Target, a TPM domain-containing protein from Aquimarina: MTEYNSKSVECQNLDFGKIIESKFVYDYESILSIRERKNLEETISKFRHDTGNEILIVTTHSIGRFPDFRSYAMSLGDIYSQEVKNDNIIIIVISKILKKVEITTSDKSKETLTDDFCKIVIYESFLPEFKKGNFYNGIEKGLAEIITKWK

Starting minibinder: NRKIIKLALEFAMLVKNFDEETKKIFIKKAKELGFTEEEAKEYWKRLIKGAYAYETGGKFKAISPN

The two are predicted to dock like this:
Amino acid sequence: MTEYNSKSVECQNLDFGKIIESKFVYDYESILSIRERKNLEETISKFRHDTGNEILIVTTHSIGRFPDFRSYAMSLGDIYSQEVKNDNIIIIVISKILKKVEITTSDKSKETLTDDFCKIVIYESFLPEFKKGNFYNGIEKGLAEIITKWK
Amino acid sequence: NRKIIKLALEFAMLVKNFDEETKKIFIKKAKELGFTEEEAKEYWKRLIKGAYAYETGGKFKAISPN
Repeated sequence: MTEYNSKSVECQNLDFGKIIESKFVYDYESILSIRERKNLEETISKFRHDTGNEILIVTTHSIGRFPDFRSYAMSLGDIYSQEVKNDNIIIIVISKILKKVEITTSDKSKETLTDDFCKIVIYESFLPEFKKGNFYNGIEKGLAEIITKWK
Repeated sequence: NRKIIKLALEFAMLVKNFDEETKKIFIKKAKELGFTEEEAKEYWKRLIKGAYAYETGGKFKAISPN
């Protein structure tokens, strides 16, 4: 028995009331401890308060029907910027199981967080730690670089 | 305060087809979160843009490893 027809039913049964106090860090792969997630939430919240700049972190095992990770991340950026009424945003999407990481910038945030800078964060902060299974350390390290640059 | 990004993330993970029935469920859930039907429809449109590879005009750019 396949689940293809049951996906519409599963969508109806989604329990949105069990999603706990996430504003900036949506760790759907459970690669962060509760303490690690809260630490990142506090860091991102403080940065937003101080600068008005928004950072969203998502970990996911699936991009569903999206054709590629780029389209997935760009769609999330479009939705998030509309929700927060602010184009000074970036979105960091990580998939442990798909072995993917992306930084999605807007026209505004890329003025400071350039393509070259984002590649440095990915190659020097994220990937070395992620390859060791140290997701929090990589995220924390890269986030510190982003925060320093984007003040 | 509004949680539409959370709804979008969960739909993207769990839904195999972005069809009319799925749209109705999205709108219903968004209204339960406090959005108007118009707001929910607009967010649905933004969600499916990426799923169907619609051109967005380049407002966002994704950076990944080479």

The site ran from target Y26 and Y28, across the H61–P67 loop and the R70–V84 helical stretch, to the V101–T105 strand and the helix beyond. The binder's first and third helices lay near target F66 and I79, while binder residues 60–63 paired with the target strand. All structures and outcomes here were a computer's predictions, not laboratory measurements.

## Mutant 1: K16E/A62S

Binder K16 had touched target K7, and A62 had rested against target R70. Predicted binding was essentially unchanged, so the parent sequence stayed. The E16 backbone hydrogen-bonded to target R65, and S62 added a hydrogen bond to T104, without net benefit.

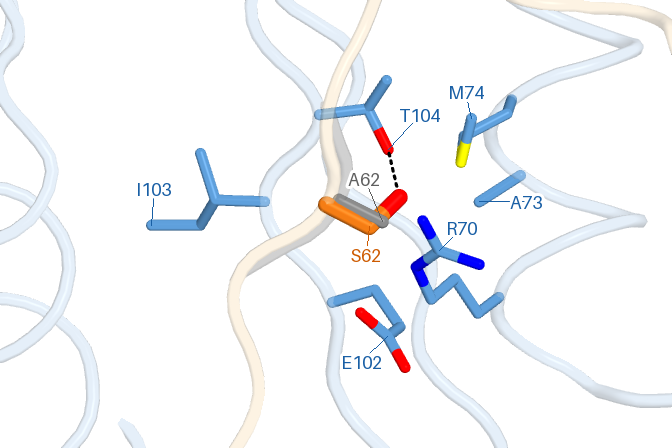
A62S beside target R70 and T104, with the old side chain gray, the new one orange and target residues blue. Dashes in these pictures mark polar contacts in a single prediction; the text counts only contacts that most of the models share.

## Mutant 2: A8Y/G58K

Binder A8 had contacted target I79, while G58 only grazed target D107. The pair was predicted to impair binding and was dropped. No reliable placement emerged, leaving no contacts to explain the result.

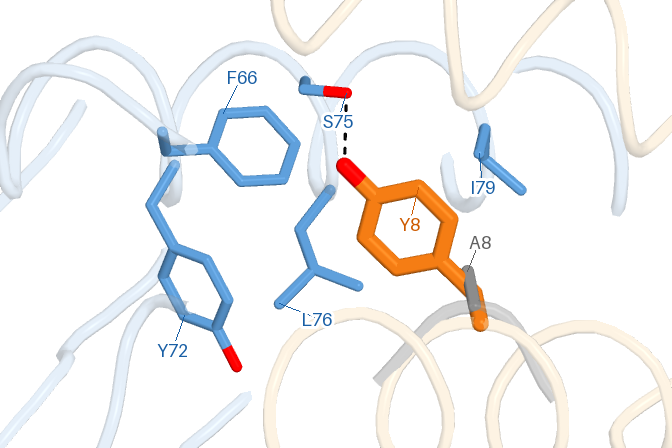
A8Y with target F66, Y72 and I79.

## Mutant 3: F11M/A12M

Binder F11 had leaned on target L14; A12 had touched target F66 and Y72, with a backbone hydrogen bond to G64. These changes were predicted to improve binding and became the parent sequence. The binder shifted, leaving M11 without a consistent contact, while M12 reached target S75, L76 and I79 as well as F66 and Y72. Fuller coverage of that patch probably helped, though neither change was tested alone.

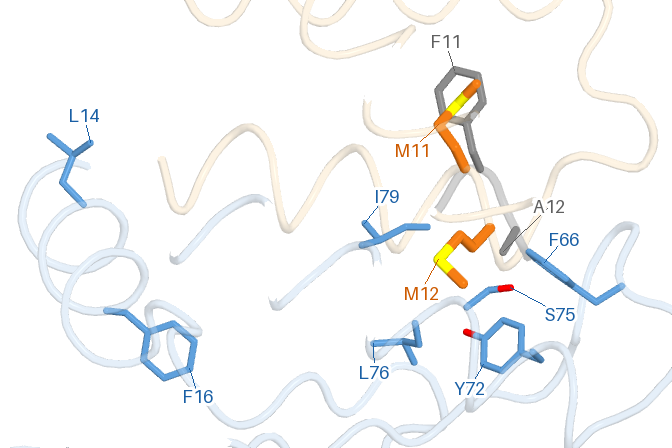
F11M/A12M among target L14, F66, Y72 and I79.

## Mutant 4: M13Y/F18Y

Binder M13 had lain against target Y28, H61 and S62, its backbone bonded to S62 and G64. Binder F18 had touched target R65. The prediction was for impaired binding, and the parent stayed. Y18 kept R65, and Y13 hydrogen-bonded to H61 but lost the G64 bond. Binder L9 also left target Y28 and L76, so the bulkier ring may have unsettled the helix.

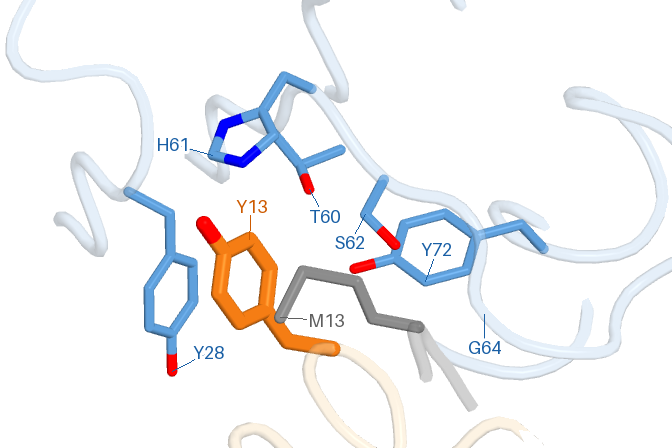
M13Y near target Y28, H61, S62 and G64.

## Mutant 5: I5H/S64W

Binder I5 had sat against target Y80 and E83, and S64 against target E102. Predicted binding was severely impaired, and both changes were discarded. H5 hydrogen-bonded to target Y26 and E83, and W64 reached K99, K100, L127 and F130. However, the binder moved and its M13 lost the bond to target G64, suggesting that the new contacts cost the original fit.

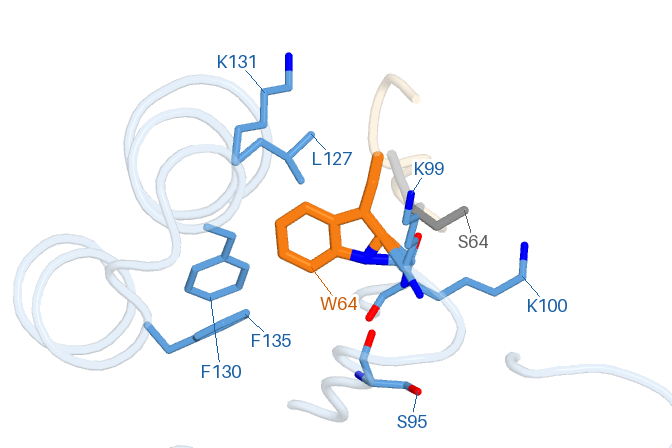
S64W near target K99, L127 and F130, with the old binder overlaid on the new pose.

## Mutant 6: I63V

Binder I63 had paired its backbone with target I103 and touched T105, D115, C118 and K119. Shortening it made little difference to predicted binding, and I63 was retained. Valine kept everything except T105, so a smaller branched side chain apparently sufficed.

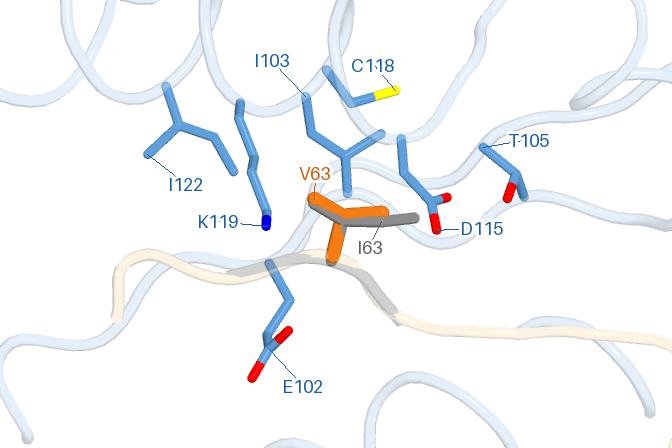
I63V beside target I103, D115, C118 and K119.

## Mutant 7: A51F

Binder A51 had touched target F66, with a backbone hydrogen bond to S75. Phenylalanine was predicted to impair binding and was not kept. It added contacts with target R65 and I79, but binder E10 lost target Y28, and M13 lost H61 and S62. The ring may have crowded the first helix.

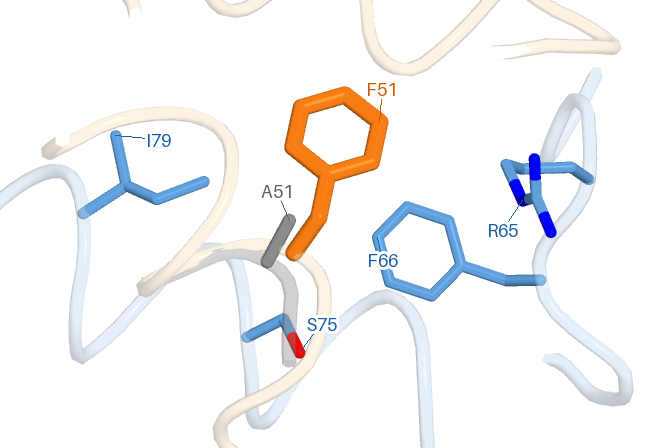
A51F among target R65, F66, S75 and I79.

## Mutant 8: G50L/Y52Q

Binder G50 had brushed target S75, D78, I79 and Q82, while Y52 lay against target R65. A large impairment of binding was predicted, and the parent stood. The complex could not be modelled with confidence. Leucine may have lacked room, but losing the tyrosine could equally have mattered.

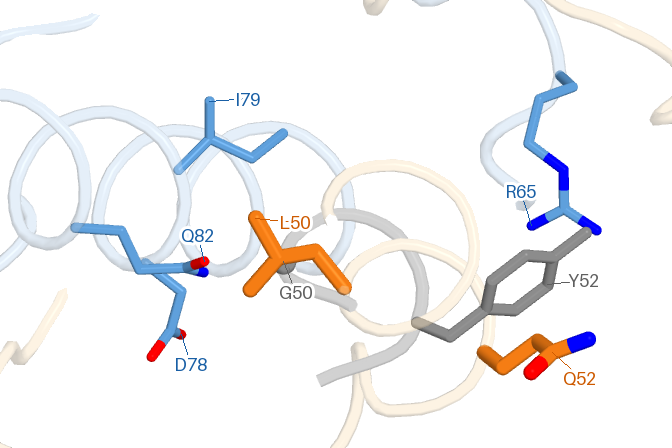
G50L/Y52Q overlaid on the earlier design's pose, near target R65, D78, I79 and Q82.

## Mutant 9: A8M/K61S

Binder A8 had only a marginal contact with target I79, and K61 paired its backbone with target T105. Together the changes were predicted to improve binding, and both were carried forward. M8 reached target I79 and E83, while S61 kept the pairing and hydrogen-bonded to target K110. Better nonpolar coverage or removal of a positive charge near K110 could have been responsible.

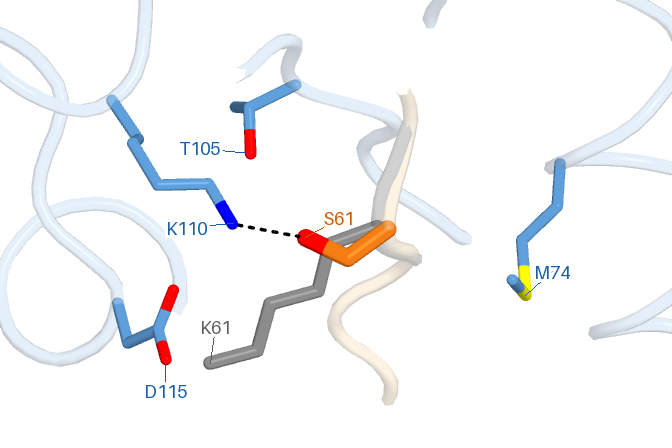
K61S beside target T105, K110 and D115.

## Mutant 10: K3R/L33F

Neither binder K3 nor L33 had a persistent target contact. Predicted binding held about level, and the parent was kept. R3 and F33 likewise made no lasting contact, which probably explained the indifference.

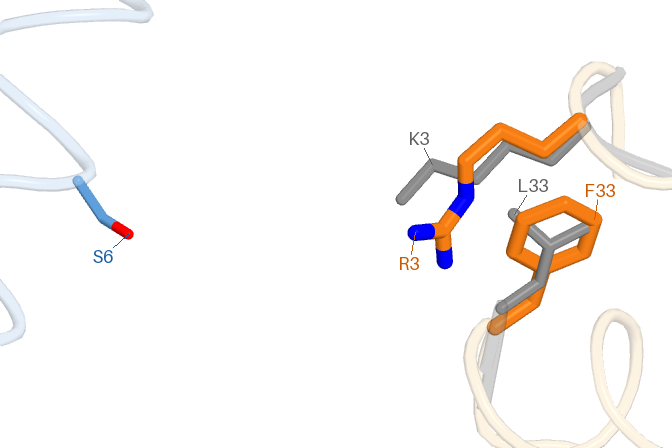
K3R/L33F with target S6.

## Mutant 11: E32D/Y43F

Binder E32 had no regular partner on the target, whereas Y43 touched target E83. The changes neither improved nor impaired predicted binding appreciably and were left out. Neither new residue engaged the target consistently, suggesting that the Y43 contact was dispensable.

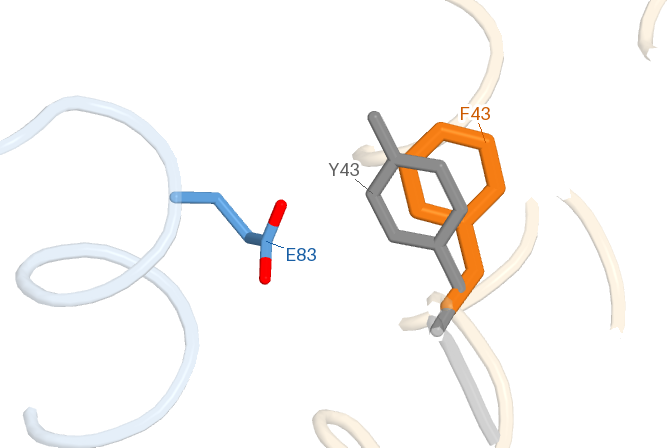
Y43F near target E83.

## Mutant 12: K6M/V15Q

Binder K6 had contacted target S22 and Y26, and V15 had shared a backbone hydrogen bond with target R65. This mutant was predicted to impair binding and was set aside. In a shifted pose, M6 only skimmed target E83, while Q15 met Y28, T60 and S62. Binder R2 lost its bonds to target K23, E54 and Y80, which may have outweighed those gains.

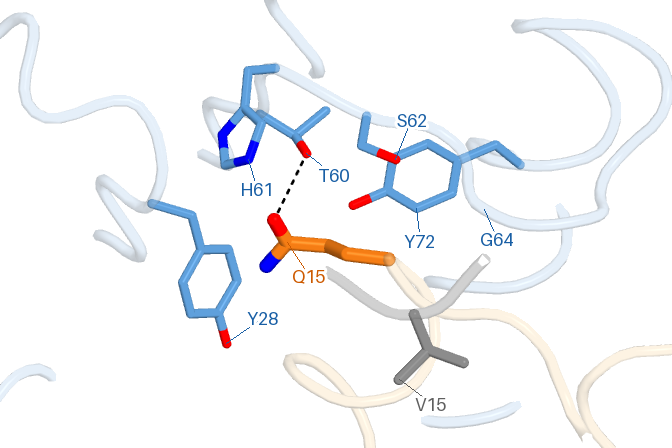
V15Q near target Y28, T60 and S62, with the old binder overlaid on the new pose.

## Mutant 13: M12N

Binder M12 had spanned target F66, Y72, S75, L76 and I79. Asparagine was predicted to improve binding and entered the parent sequence. It gave up Y72 and L76 but kept F66 and I79 and hydrogen-bonded to S75. Elsewhere, binder L47 regained target I79, and binder E55 formed a salt bridge with target R65. A compact amide apparently suited this partly polar patch better than a long nonpolar chain.

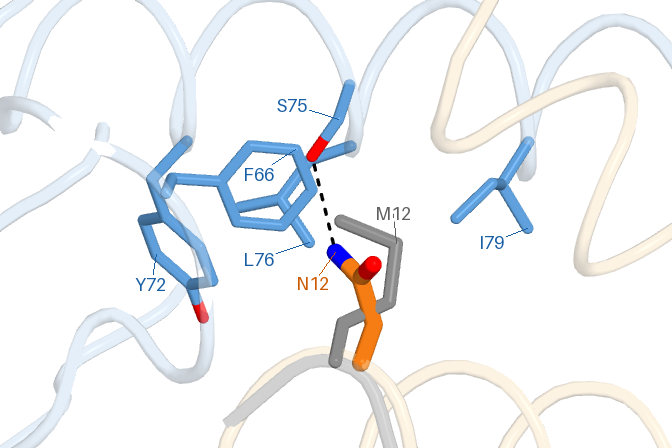
M12N among target F66, S75 and I79.

## Mutant 14: R2W/L47G

Binder R2 had formed a salt bridge with target E54 and hydrogen bonds to Y80 and the K23 backbone. Binder L47 had touched target I79. The pair was predicted to impair binding greatly and was rejected. W2 merely rested against K23, and G47 lost I79. Either the missing polar anchor or glycine's tendency to loosen a helix could have been to blame.

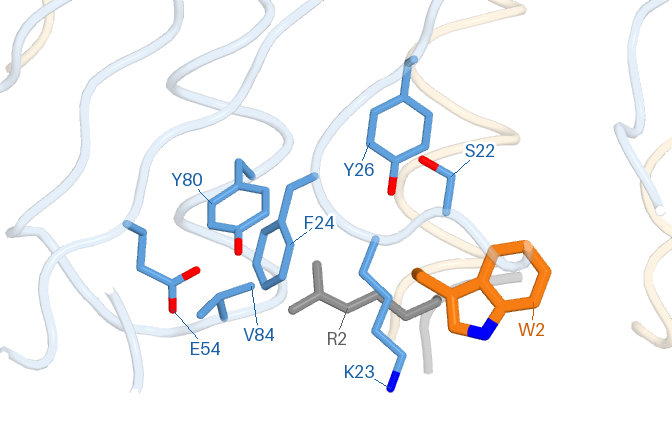
R2W near target K23, E54 and Y80.

## Mutant 15: F60H/A62I

Binder F60 had nestled among target G77, D78, S81, I89 and T104–S106. Binder A62 had touched target E102, its backbone bonded to R70. Predicted binding suffered heavily, so the parent remained. H60 hydrogen-bonded to the G77 backbone but lost D78, S81 and I89, while I62 spread onto R70, A73, M74 and T104. A poorly filled pocket seemed a plausible cause, although crowding by isoleucine was not excluded.

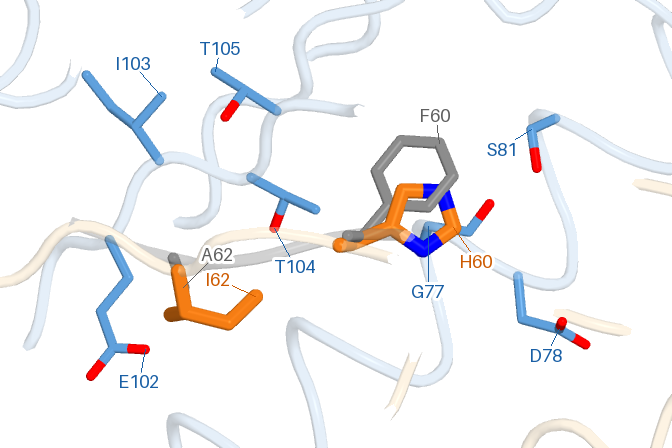
F60H/A62I among target G77, D78, S81 and T104.

## Mutant 16: L47Y/I63M

Binder L47 had contacted target I79, and I63 had lain against target D115, C118 and K119 while pairing with I103. Binding was predicted to be sharply impaired, and neither change was adopted. Y47 traded I79 for F66; M63 kept the pairing but lost C118. Since valine had been tolerated, position 63 may prefer a strand-favoring branched residue, though the tyrosine could also have caused the decline.

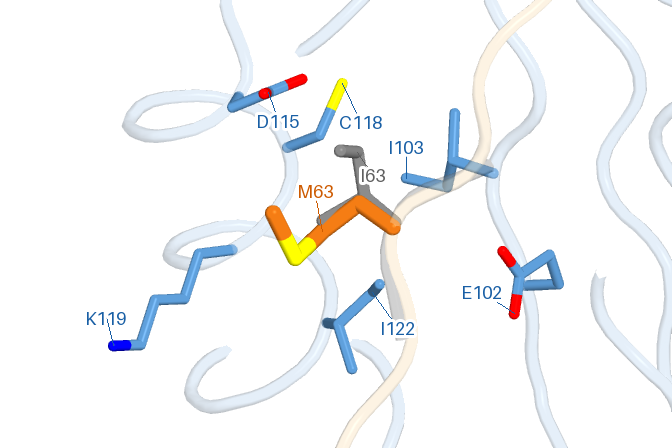
I63M beside target I103, D115, C118 and K119.

## The resulting design

Mutant 13 was the best overall, differing from the start by A8M/F11M/A12N/K61S. It had a confidently modelled interface and far better predicted binding than the starting design.

Final sequence: NRKIIKLMLEMNMLVKNFDEETKKIFIKKAKELGFTEEEAKEYWKRLIKGAYAYETGGKFSAISPN

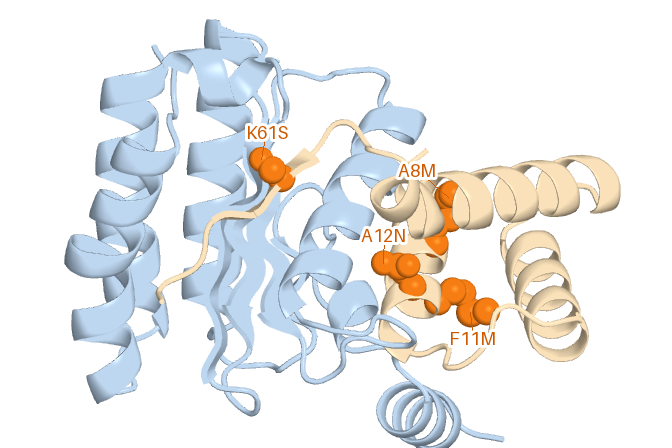
The final complex, with the target pale blue, the binder pale orange and side chains that differ from the start as orange spheres.

## What the predictions favored

Along the first helix, the predictions favored binder R2 bonding to target E54 and Y80, nonpolar I5 and M8 against target Y80 and I79, and M13 beside the target's H61–G64 loop. The clearest isolated gain was at binder position 12, where a compact amide bonded to target S75 while touching F66 and I79.

Along the strand, they favored preserved backbone pairing, phenylalanine at binder position 60 reaching target I89, small residues at 61 and 62, and isoleucine or valine at 63. In the third helix, the favored design kept binder L47 against target I79, Y52 and E55 against target R65, and small residues at 50 and 51. Most of these preferences rested on paired changes and remained tentative.

The predictions argued against phenylalanine at binder position 51 and, less certainly, against added bulk at 13, 50 and 64. Extra local contacts repeatedly failed to pay when established ones were lost elsewhere.